Student: The target is a helix-turn-helix motif from Nitrosomonas.

Target sequence: MEKITDSSGNIFTDLGFNPEQSAIYTLRAELMSNLRKTIRERKWTQEEAAKVLNIGQSRVSDLMRGKWEKFSLDMLITLAIRVGKRIGITVV

Starting antibody, heavy and light variable domains: VH: EVQLQQSGPELVKPGASVKMSCKASGYTFTSSAMHWNKQSHGKSLEWIGYIAPQYEVPGYNHKFKGKATLTVDKSSSTAYMDVRTLTSEDSAVYYCGRRYGQRFDYWGQGTTLTVSS VL: DVLMTQTPLSLPVSLGDQASISCRSSQTLQRSNGEILLEWYLQKPGQSPKLLIYKGSNRFSGVPDRFSGSGSGTDFTLKISRVEAEDLGVYYCFQTLGGSHTFGGGTKLEIK

Structure prediction before any mutation:
């Protein structure tokens, strides 16, 4: 059993990003992962996904290849809404 | 016990592609990023990039964008690196490494790639 | 990109000597909270690198206390108080500032 005694518990902090960036990057990665899962579950071709998302097919390819640095948080929220997701925010 | 087991040595011709693997065991694969590092004979280590298995998102050293592609298979706890359009400059030992708590605490044994005509 | 400069490139020693290896970065490796994003690794011949020091000065588990890391800002030092045969190999500093990752060029610790 692995003990996590001095891990931050956040992959981006472990990559050397500061806490503010890590929080934003975690949200971007989570949204991207959800979008990719949705596209796979709905069995869209990249062409079909491009039409639904209202972006170029090359941008869909970037999304599916995990090029998260090319997608801002604003863009990922926009794409999530276009595929029919609802976005809520919890601040603790 | 954490272990990173890399695939065996590769001898390939220029222009080909190669896909090497790094199988992780002894920890929750999705809890840590997997990194790849290159070491040409007699030279320093170079960082290639990472993949975050939880999100399946990679990040790359700009020098390796377009050259290396990092992926994972979560069901087998295996990270992969594809290196394409091989030249003699790609001949090196390639290491996978787990980053945990802002450090490389475990490394694979290395995969030797030889690109020769 | 954060540049990392290690000196010396080669450090010949006799067993029992003190050794000192320098690493300089082109940017501060210190976060606003004081945390230092600098690590030291040893690669023995034919082996994978192994962690010695993380966060500038913390010895990793199992690393002998003859190894010590120090420094701040852009200037960092690894010291070995009494070199043993098992310490021979190539030492690398490594930085991760802002998600950028750079190894130093290496310092070969070898017998005179």
């Amino acid at each position: 059993m692995e003990k996590i005694t001095d891990s931050s518990g956040n992959i981006f902090t472990d990559l050397g990003f500061n806490p503010e960036q890590s929080a934003i990057y975690t949200l971007r990665a989570e949204l991207m992962s959800n979008l990719r899962k949705t596209i796979r579950e709905r069995k869209w071709t990249q062409e079909e996904a491009a039409k639904v998302l209202n972006i170029g097919q090359s941008r869909v390819s970037d999304l599916m290849r995990g090029k998260w640095e090319k997608f801002s948080l604003d863009m990922l929220i926009t794409l999530a809404i276009r595929v029919g997701k609802r976005i809520g925010i919890t601040v603790v | 016990e954490v272990q990173l087991q890399q695939s065996g040595p590769e001898l390939v011709k220029p222009g080909a592609s190669v896909k090497m693997s790094c199988k992780a065991s002894g920890y929750t694969f999705t809890s840590s990023a997997m990194h790849w590092n290159k070491q040409s004979h007699g030279k320093s280590l170079e960082w290639i990039g990472y993949i975050a298995p939880q999100y399946e998102v990679p990040g790359y050293n700009h020098k390796f964008k377009g050259k290396a592609t990092l992926t994972v298979d979560k069901s087998s706890s295996t990270a992969y690196m594809d290196v394409r359009t091989l030249t003699s400059e790609d001949s090196a030992v390639y290491y996978c490494g787990r980053r945990y708590g802002q450090r490389f605490d475990y490394w694979g044994q290395g995969t030797t790639l030889t690109v020769s005509s | 990109d954060v540049l990392m400069t290690q000196t010396p490139l080669s450090l010949p020693v006799s067993l029992g000597d003190q050794a000192s290896i320098s690493c300089r970065s082109s940017q501060t490796l210190q976060r606003s909270n004081g945390e230092i994003l600098l690590e030291w690794y040893l690669q023995k011949p034919g082996q994978s690198p192994k962690l010695l020091i993380y966060k500038g000065s913390n010895r990793f588990s199992g690393v002998p206390d003859r190894f010590s890391g120090s420094g701040s800002g852009t200037d960092f030092t690894l010291k070995i108080s009494r070199v043993e045969a098992e310490d021979l190999g190539v030492y690398y500093c490594f930085q991760t500032l802002g998600g950028s990752h750079t190894f130093g060029g290496g310092t070969k610790l070898e017998i005179k």

Tutor: All structures and binding changes here are computed predictions, not measurements.

Student: Numbering each chain sequentially, what does heavy Q102G do to binding?

Tutor: It improves predicted binding and becomes the reference. In CDR-H3, Gln102 rests against target Asp14 and hydrogen-bonds to the backbone of Thr13. Glycine instead bonds to Asp14 through its own backbone, and light Leu37 gains contact with target Gly16. Losing the side chain may let the loop settle closer.

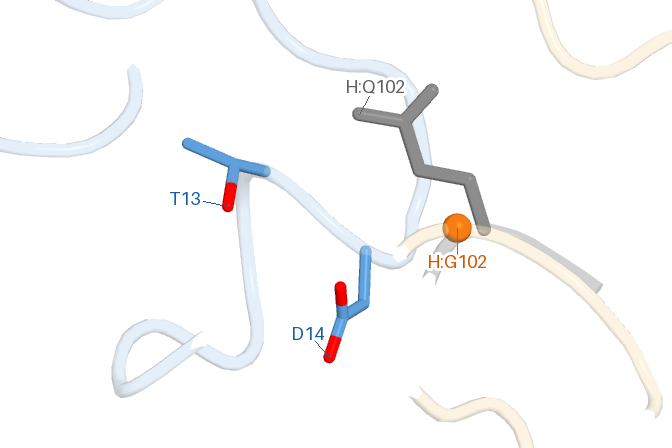
Heavy Q102G near target Thr13 and Asp14, with the old side chain gray, the new orange and target residues blue. Throughout, dashed lines are the polar contacts of just the one model drawn; only those that persist from model to model count as bonds in the text.

Student: Do heavy V57A and P58V tend to improve or spoil binding?

Tutor: They tend to improve it in the model, so both are carried forward. In CDR-H2, Ala57 still touches target Trp68. Valine, unlike proline, has a backbone NH to donate, and Val58 hydrogen-bonds to the target's Gly66 backbone and to Trp68, while contacting Lys67. Heavy Tyr55 and Glu56 also gain polar links to target Arg36. Neither replacement can be credited separately.

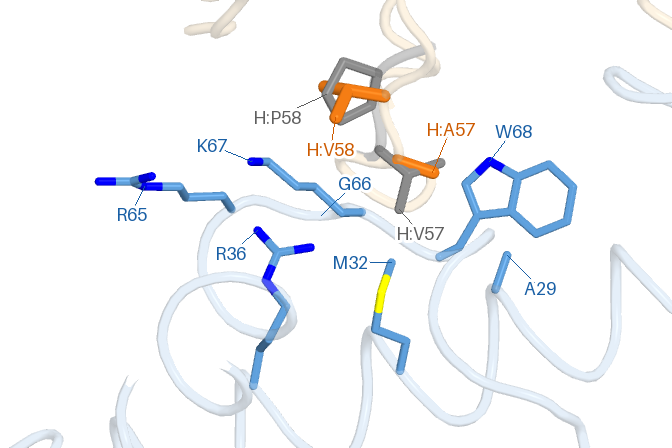
Heavy V57A and P58V with target Gly66, Lys67 and Trp68.

Student: Is binding impaired by heavy Y55N with E56D?

Tutor: Yes, predicted binding is impaired, and the reference stays. Tyr55 lies against target Ala29 and Glu30, whereas asparagine reaches only Ala29. Glu56 forms salt bridges with target Arg36 and Arg40, but the shorter aspartate keeps only Arg36. Either loss of reach could matter.

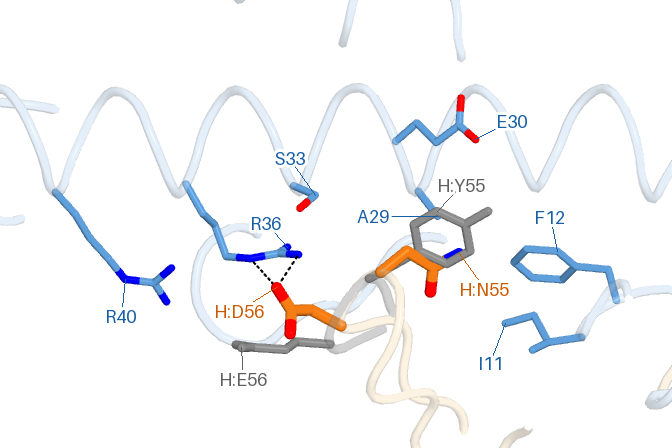
Heavy Y55N and E56D with target Ala29, Glu30, Arg36 and Arg40.

Student: Briefly: heavy Y50R, G101E and R103K, plus light G99L?

Tutor: Predicted binding is far worse, so they are dropped. In the reference, heavy Tyr50 contacts target Leu15 and hydrogen-bonds to Trp68, while heavy Gly101 and Arg103 engage target Asp14 and Asp6. The variant has no reliable modelled placement, so its contacts can't explain the result.

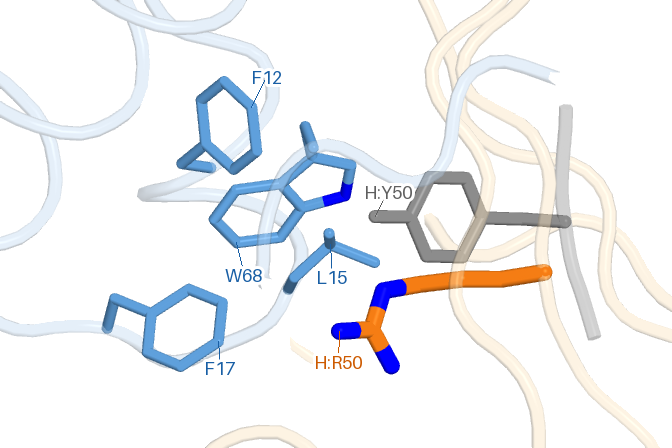
Heavy Y50R with target Phe12, Leu15, Phe17 and Trp68.

Student: Does light S32T help or hurt?

Tutor: It seems to do neither in the predictions, and isn't kept. Neither side chain at this CDR-L1 position consistently touches the target. Heavy Arg103 and light Tyr54 lose their links to target Asp6, which suggests those links are dispensable.

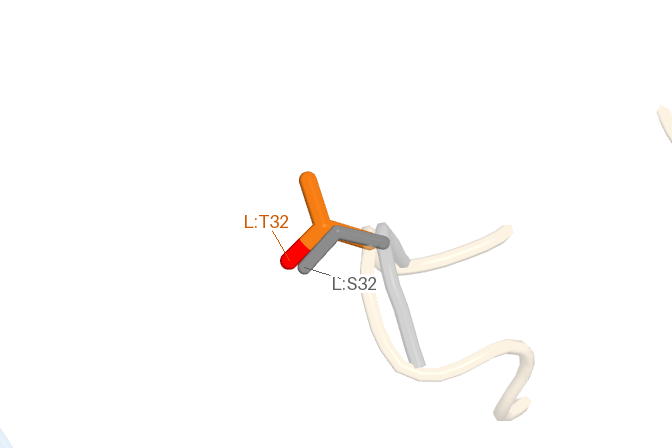
Light S32T, with no target residue close enough to draw.

Student: Is binding impaired by heavy Y55N alone?

Tutor: Yes, it is predicted to weaken, so Tyr55 stays. Asparagine preserves the backbone hydrogen bond to target Arg36 but leaves Ala29 and Glu30, and heavy Ala57 loses target Trp68. A broad ring probably covers this helix better than a small amide. The earlier paired loss therefore needn't involve E56D.

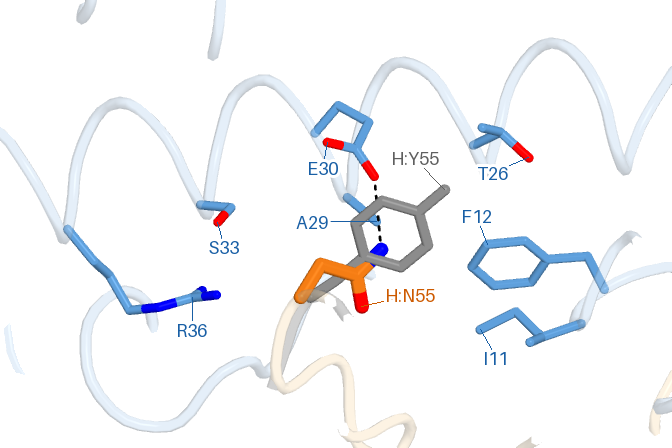
Heavy Y55N with target Ala29, Glu30 and Arg36.

Student: Heavy Y100L and binding?

Tutor: No real predicted effect, and the reference is unchanged. Leucine sits against target Ser7 as tyrosine does, so this CDR-H3 position apparently needs no ring. Light Tyr54 again loses its bond to target Asp6.

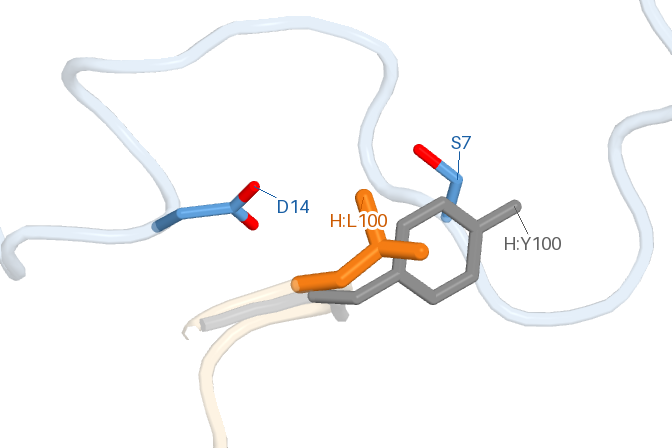
Heavy Y100L with target Ser7 and Asp14.

Student: Which way does binding go with heavy A52I and Y100L, plus light S32T and G98N?

Tutor: It is predicted to improve, and this becomes the reference. In CDR-H2, Ala52 touches only target Ile11, while the larger isoleucine also reaches Phe12, a good hydrophobic match. Light Asn98 keeps glycine's backbone bond with target Gly16. Heavy Leu100 adds target Asp6 and heavy Tyr55 adds Ser33, although light Tyr54 and His101 lose contacts. Since Y100L and S32T are each neutral alone, A52I or G98N may be responsible, but neither is isolated.

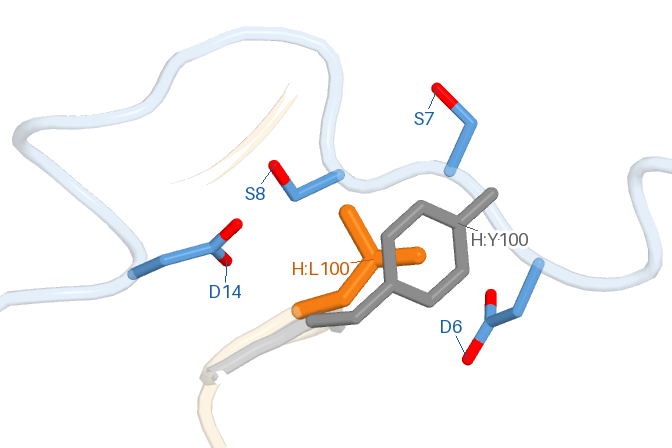
Heavy Y100L with target Asp6, Ser7, Ser8 and Asp14.

Student: Is binding impaired by heavy A57L, G101E and G102M, with light L37V?

Tutor: Yes, in the model, so none is kept. Leu57 extends beyond target Trp68 to Ala29, Met32 and Gly66, and Glu101 reaches target Ser8. However, Met102 loses glycine's backbone bond to target Asp14, and the shorter light Val37 lets go of Gly16. Those two contacts accompany the first trial's improvement, so their loss may outweigh the additions.

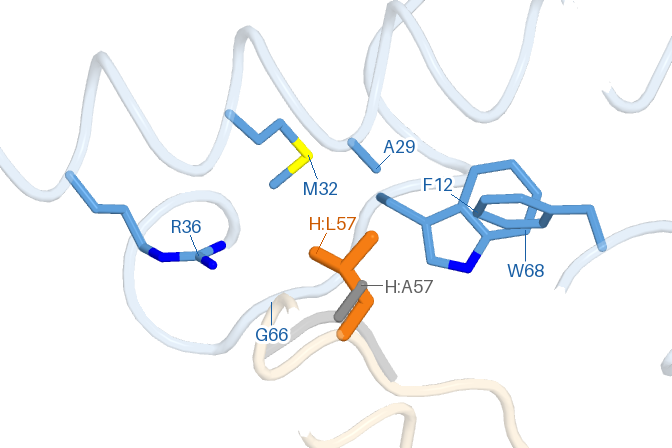
Heavy A57L with target Ala29, Met32, Gly66 and Trp68.

Student: Briefly: heavy G101E by itself?

Tutor: Predicted binding barely changes, and Gly101 stays. The hydrogen bond to target Asp14 comes from the backbone, so glutamate makes it too. This points to the other replacements, or their combination, for the previous loss.

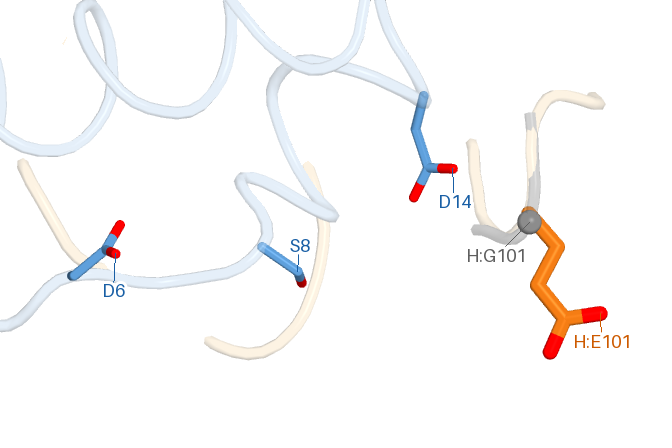
Heavy G101E with target Asp6, Ser8 and Asp14.

Student: Do heavy Y50V and L100K tend to improve or spoil binding?

Tutor: They tend to spoil it in the predictions, and both are discarded. In CDR-H2, Val50 still touches target Leu15 but has no hydroxyl to bond with Trp68. Lys100 gives up leucine's fit against target Asp6 and Ser7 and only grazes Asp6 and Asp14, forming no salt bridge despite its charge. Either change could be the cause.

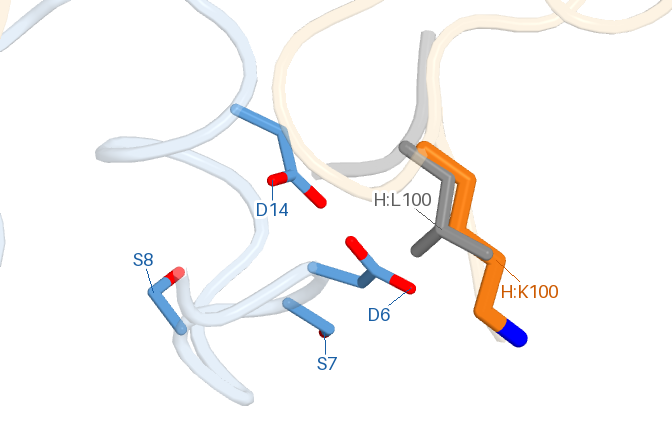
Heavy L100K with target Asp6, Ser7, Ser8 and Asp14.

Student: Is binding impaired by heavy Y27W, Y55G and L100I, with light L97I?

Tutor: Yes, modelled binding falls, and the reference holds. Gly55 retains the backbone bond to target Arg36 but abandons Ala29, Glu30 and Ser33. Heavy Ile100 trades target Asp6 for Thr5, while heavy 27 and light 97 make little or no contact either way. Given Y55N, the missing ring is the likeliest cause.

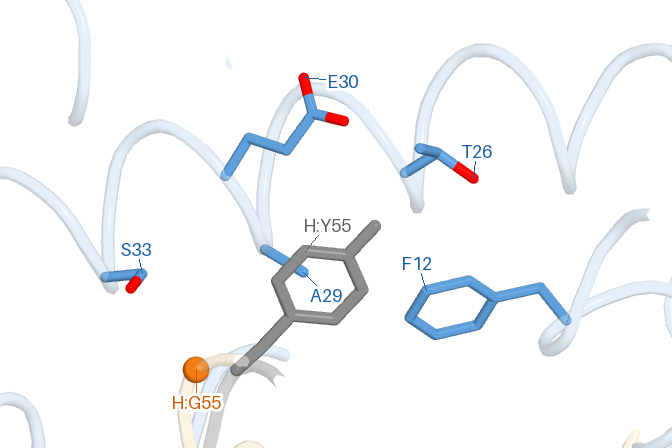
Heavy Y55G with target Ala29, Glu30 and Ser33.

Student: Heavy S31I with G101W, and binding?

Tutor: About the same predicted binding, so neither is adopted. Ile31 in CDR-H1 reaches target Ser7, and Trp101 lies against Ser7 and Ser8 while keeping the backbone bond to Asp14. Heavy Tyr55 and Leu100 each lose a contact. Greasy bulk may gain little against this polar target loop.

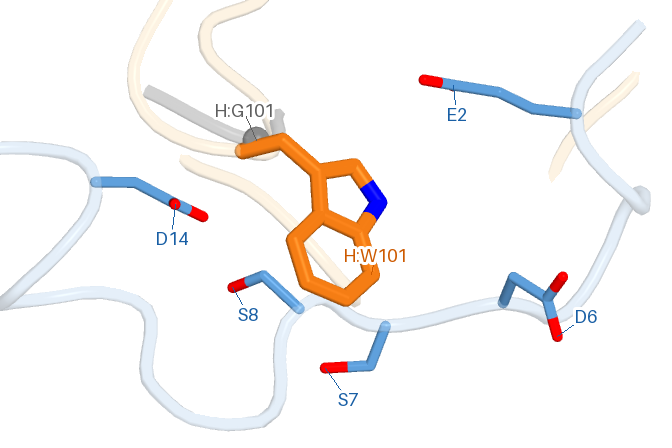
Heavy G101W with target Ser7, Ser8 and Asp14.

Student: Do heavy G26A and A33I help or hurt?

Tutor: Neither, as modelled, and the reference stays. Position 26 remains off the interface. Ala33 only brushes target Ile11 and Leu15, whereas isoleucine presses against both and Asp14. Light Gly99 and His101 also engage target Leu15, but heavy Tyr55 loses Ser33 and heavy Leu100 loses Asp6, so the changes may cancel.

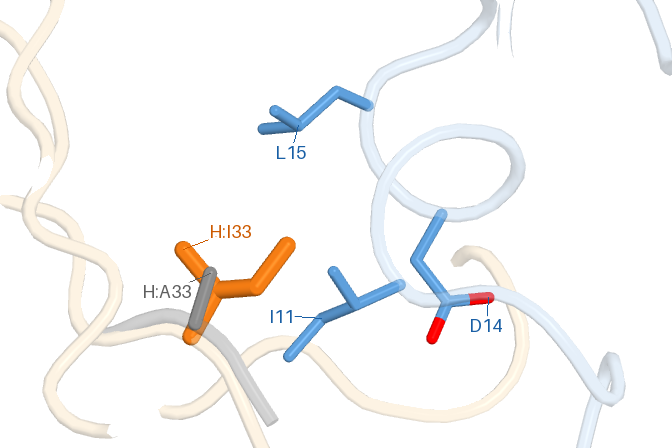
Heavy A33I with target Ile11, Asp14 and Leu15.

Student: Is binding impaired by heavy Y27F with light G99R?

Tutor: Yes, it is predicted to suffer, so both are dropped. Heavy 27 still has no steady contact. In CDR-L3, Gly99 skims target Leu15, Gly16 and Phe17, while arginine contacts Phe17 and forms a salt bridge with Glu69. These added contacts don't explain the loss, though the loop may need glycine's flexibility.

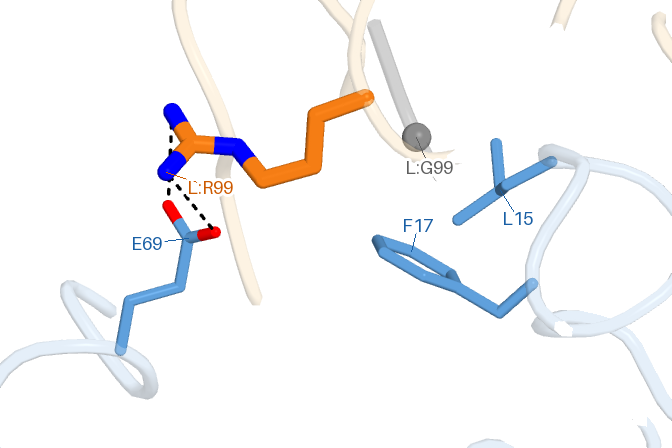
Light G99R with target Leu15, Phe17 and Glu69.

Student: Briefly: heavy Y55F with L100Y?

Tutor: Little predicted effect, and neither is carried forward. Phe55 still covers target Ala29, Glu30 and Ser33, though the backbone bond to Arg36 disappears. Tyr100 leaves target Asp6 and Ser7 and merely brushes Asp14. Together with the asparagine and glycine results, this suggests the ring at 55 matters more than its hydroxyl or that bond.

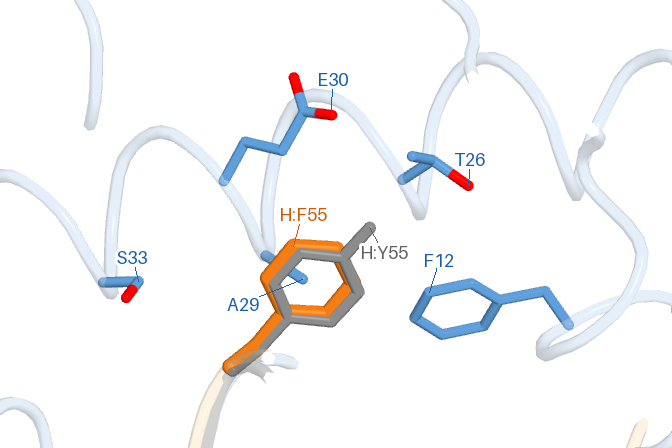
Heavy Y55F with target Ala29, Glu30 and Ser33.

Student: Do heavy G26K, S31L and Y50V, with light N98Q, improve or spoil binding?

Tutor: They spoil predicted binding badly, and the reference stands. Val50 again lacks the bond to target Trp68, and heavy Tyr55 loses Ser33. Heavy Lys26 and Leu31 only graze the target, and light Gln98 keeps the backbone bond with target Gly16. Losing Tyr50 is a plausible cause, but the contacts don't account for so large a drop.

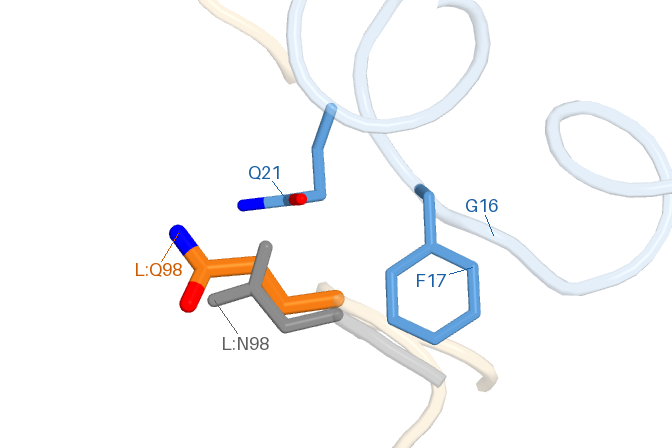
Light N98Q with target Gly16, Phe17 and Gln21.

Student: Which design is best overall?

Tutor: The reference from the eighth trial, predicted to bind far better than the start, with a confidently modelled interface. It carries heavy A52I, V57A, P58V, Y100L and Q102G, and light S32T and G98N.

Final sequence: VH: EVQLQQSGPELVKPGASVKMSCKASGYTFTSSAMHWNKQSHGKSLEWIGYIIPQYEAVGYNHKFKGKATLTVDKSSSTAYMDVRTLTSEDSAVYYCGRRLGGRFDYWGQGTTLTVSS VL: DVLMTQTPLSLPVSLGDQASISCRSSQTLQRTNGEILLEWYLQKPGQSPKLLIYKGSNRFSGVPDRFSGSGSGTDFTLKISRVEAEDLGVYYCFQTLNGSHTFGGGTKLEIK

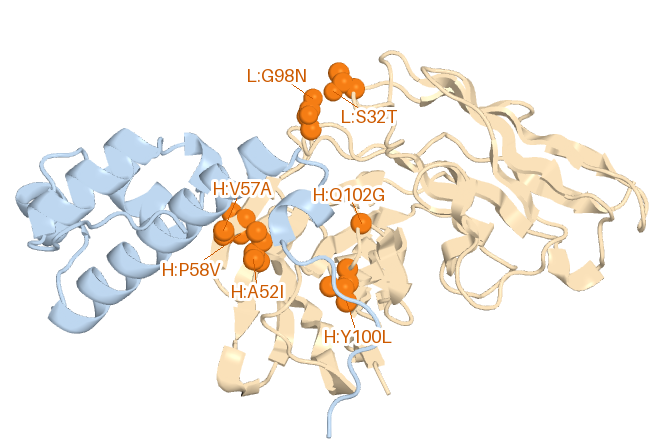
The final complex, target pale blue and binder pale orange, with side chains that differ from the start as orange spheres.

Student: What does this target want from a binder?

Tutor: The predictions favor a CDR-H2 with an aromatic ring at heavy 55, over target Ala29, Glu30 and Ser33, and tyrosine at heavy 50, between target Leu15 and Trp68. Every trial replacing Tyr50 fares worse, though always with other replacements. The best design also has hydrophobic heavy Ile52 against target Ile11 and Phe12, acidic heavy Glu56 reaching Arg36 and Arg40, and small heavy Ala57 beside Val58, whose backbone pairs with target Gly66.

Around target Asp14 to Phe17, they favor hydrogen bonds involving backbone, made by heavy Arg99, Gly101 and Gly102 and light Arg31 and Asn98, with light Leu37 against target Gly16. Glycine is preferred at heavy 102, while heavy 101 tolerates large side chains and heavy 100 accepts leucine or tyrosine.

They weigh against shrinking heavy 55 and, less certainly, against replacing heavy Tyr50 or enlarging heavy Gly102 or light Gly99. Extra contacts, even a salt bridge, don't reliably improve predicted binding.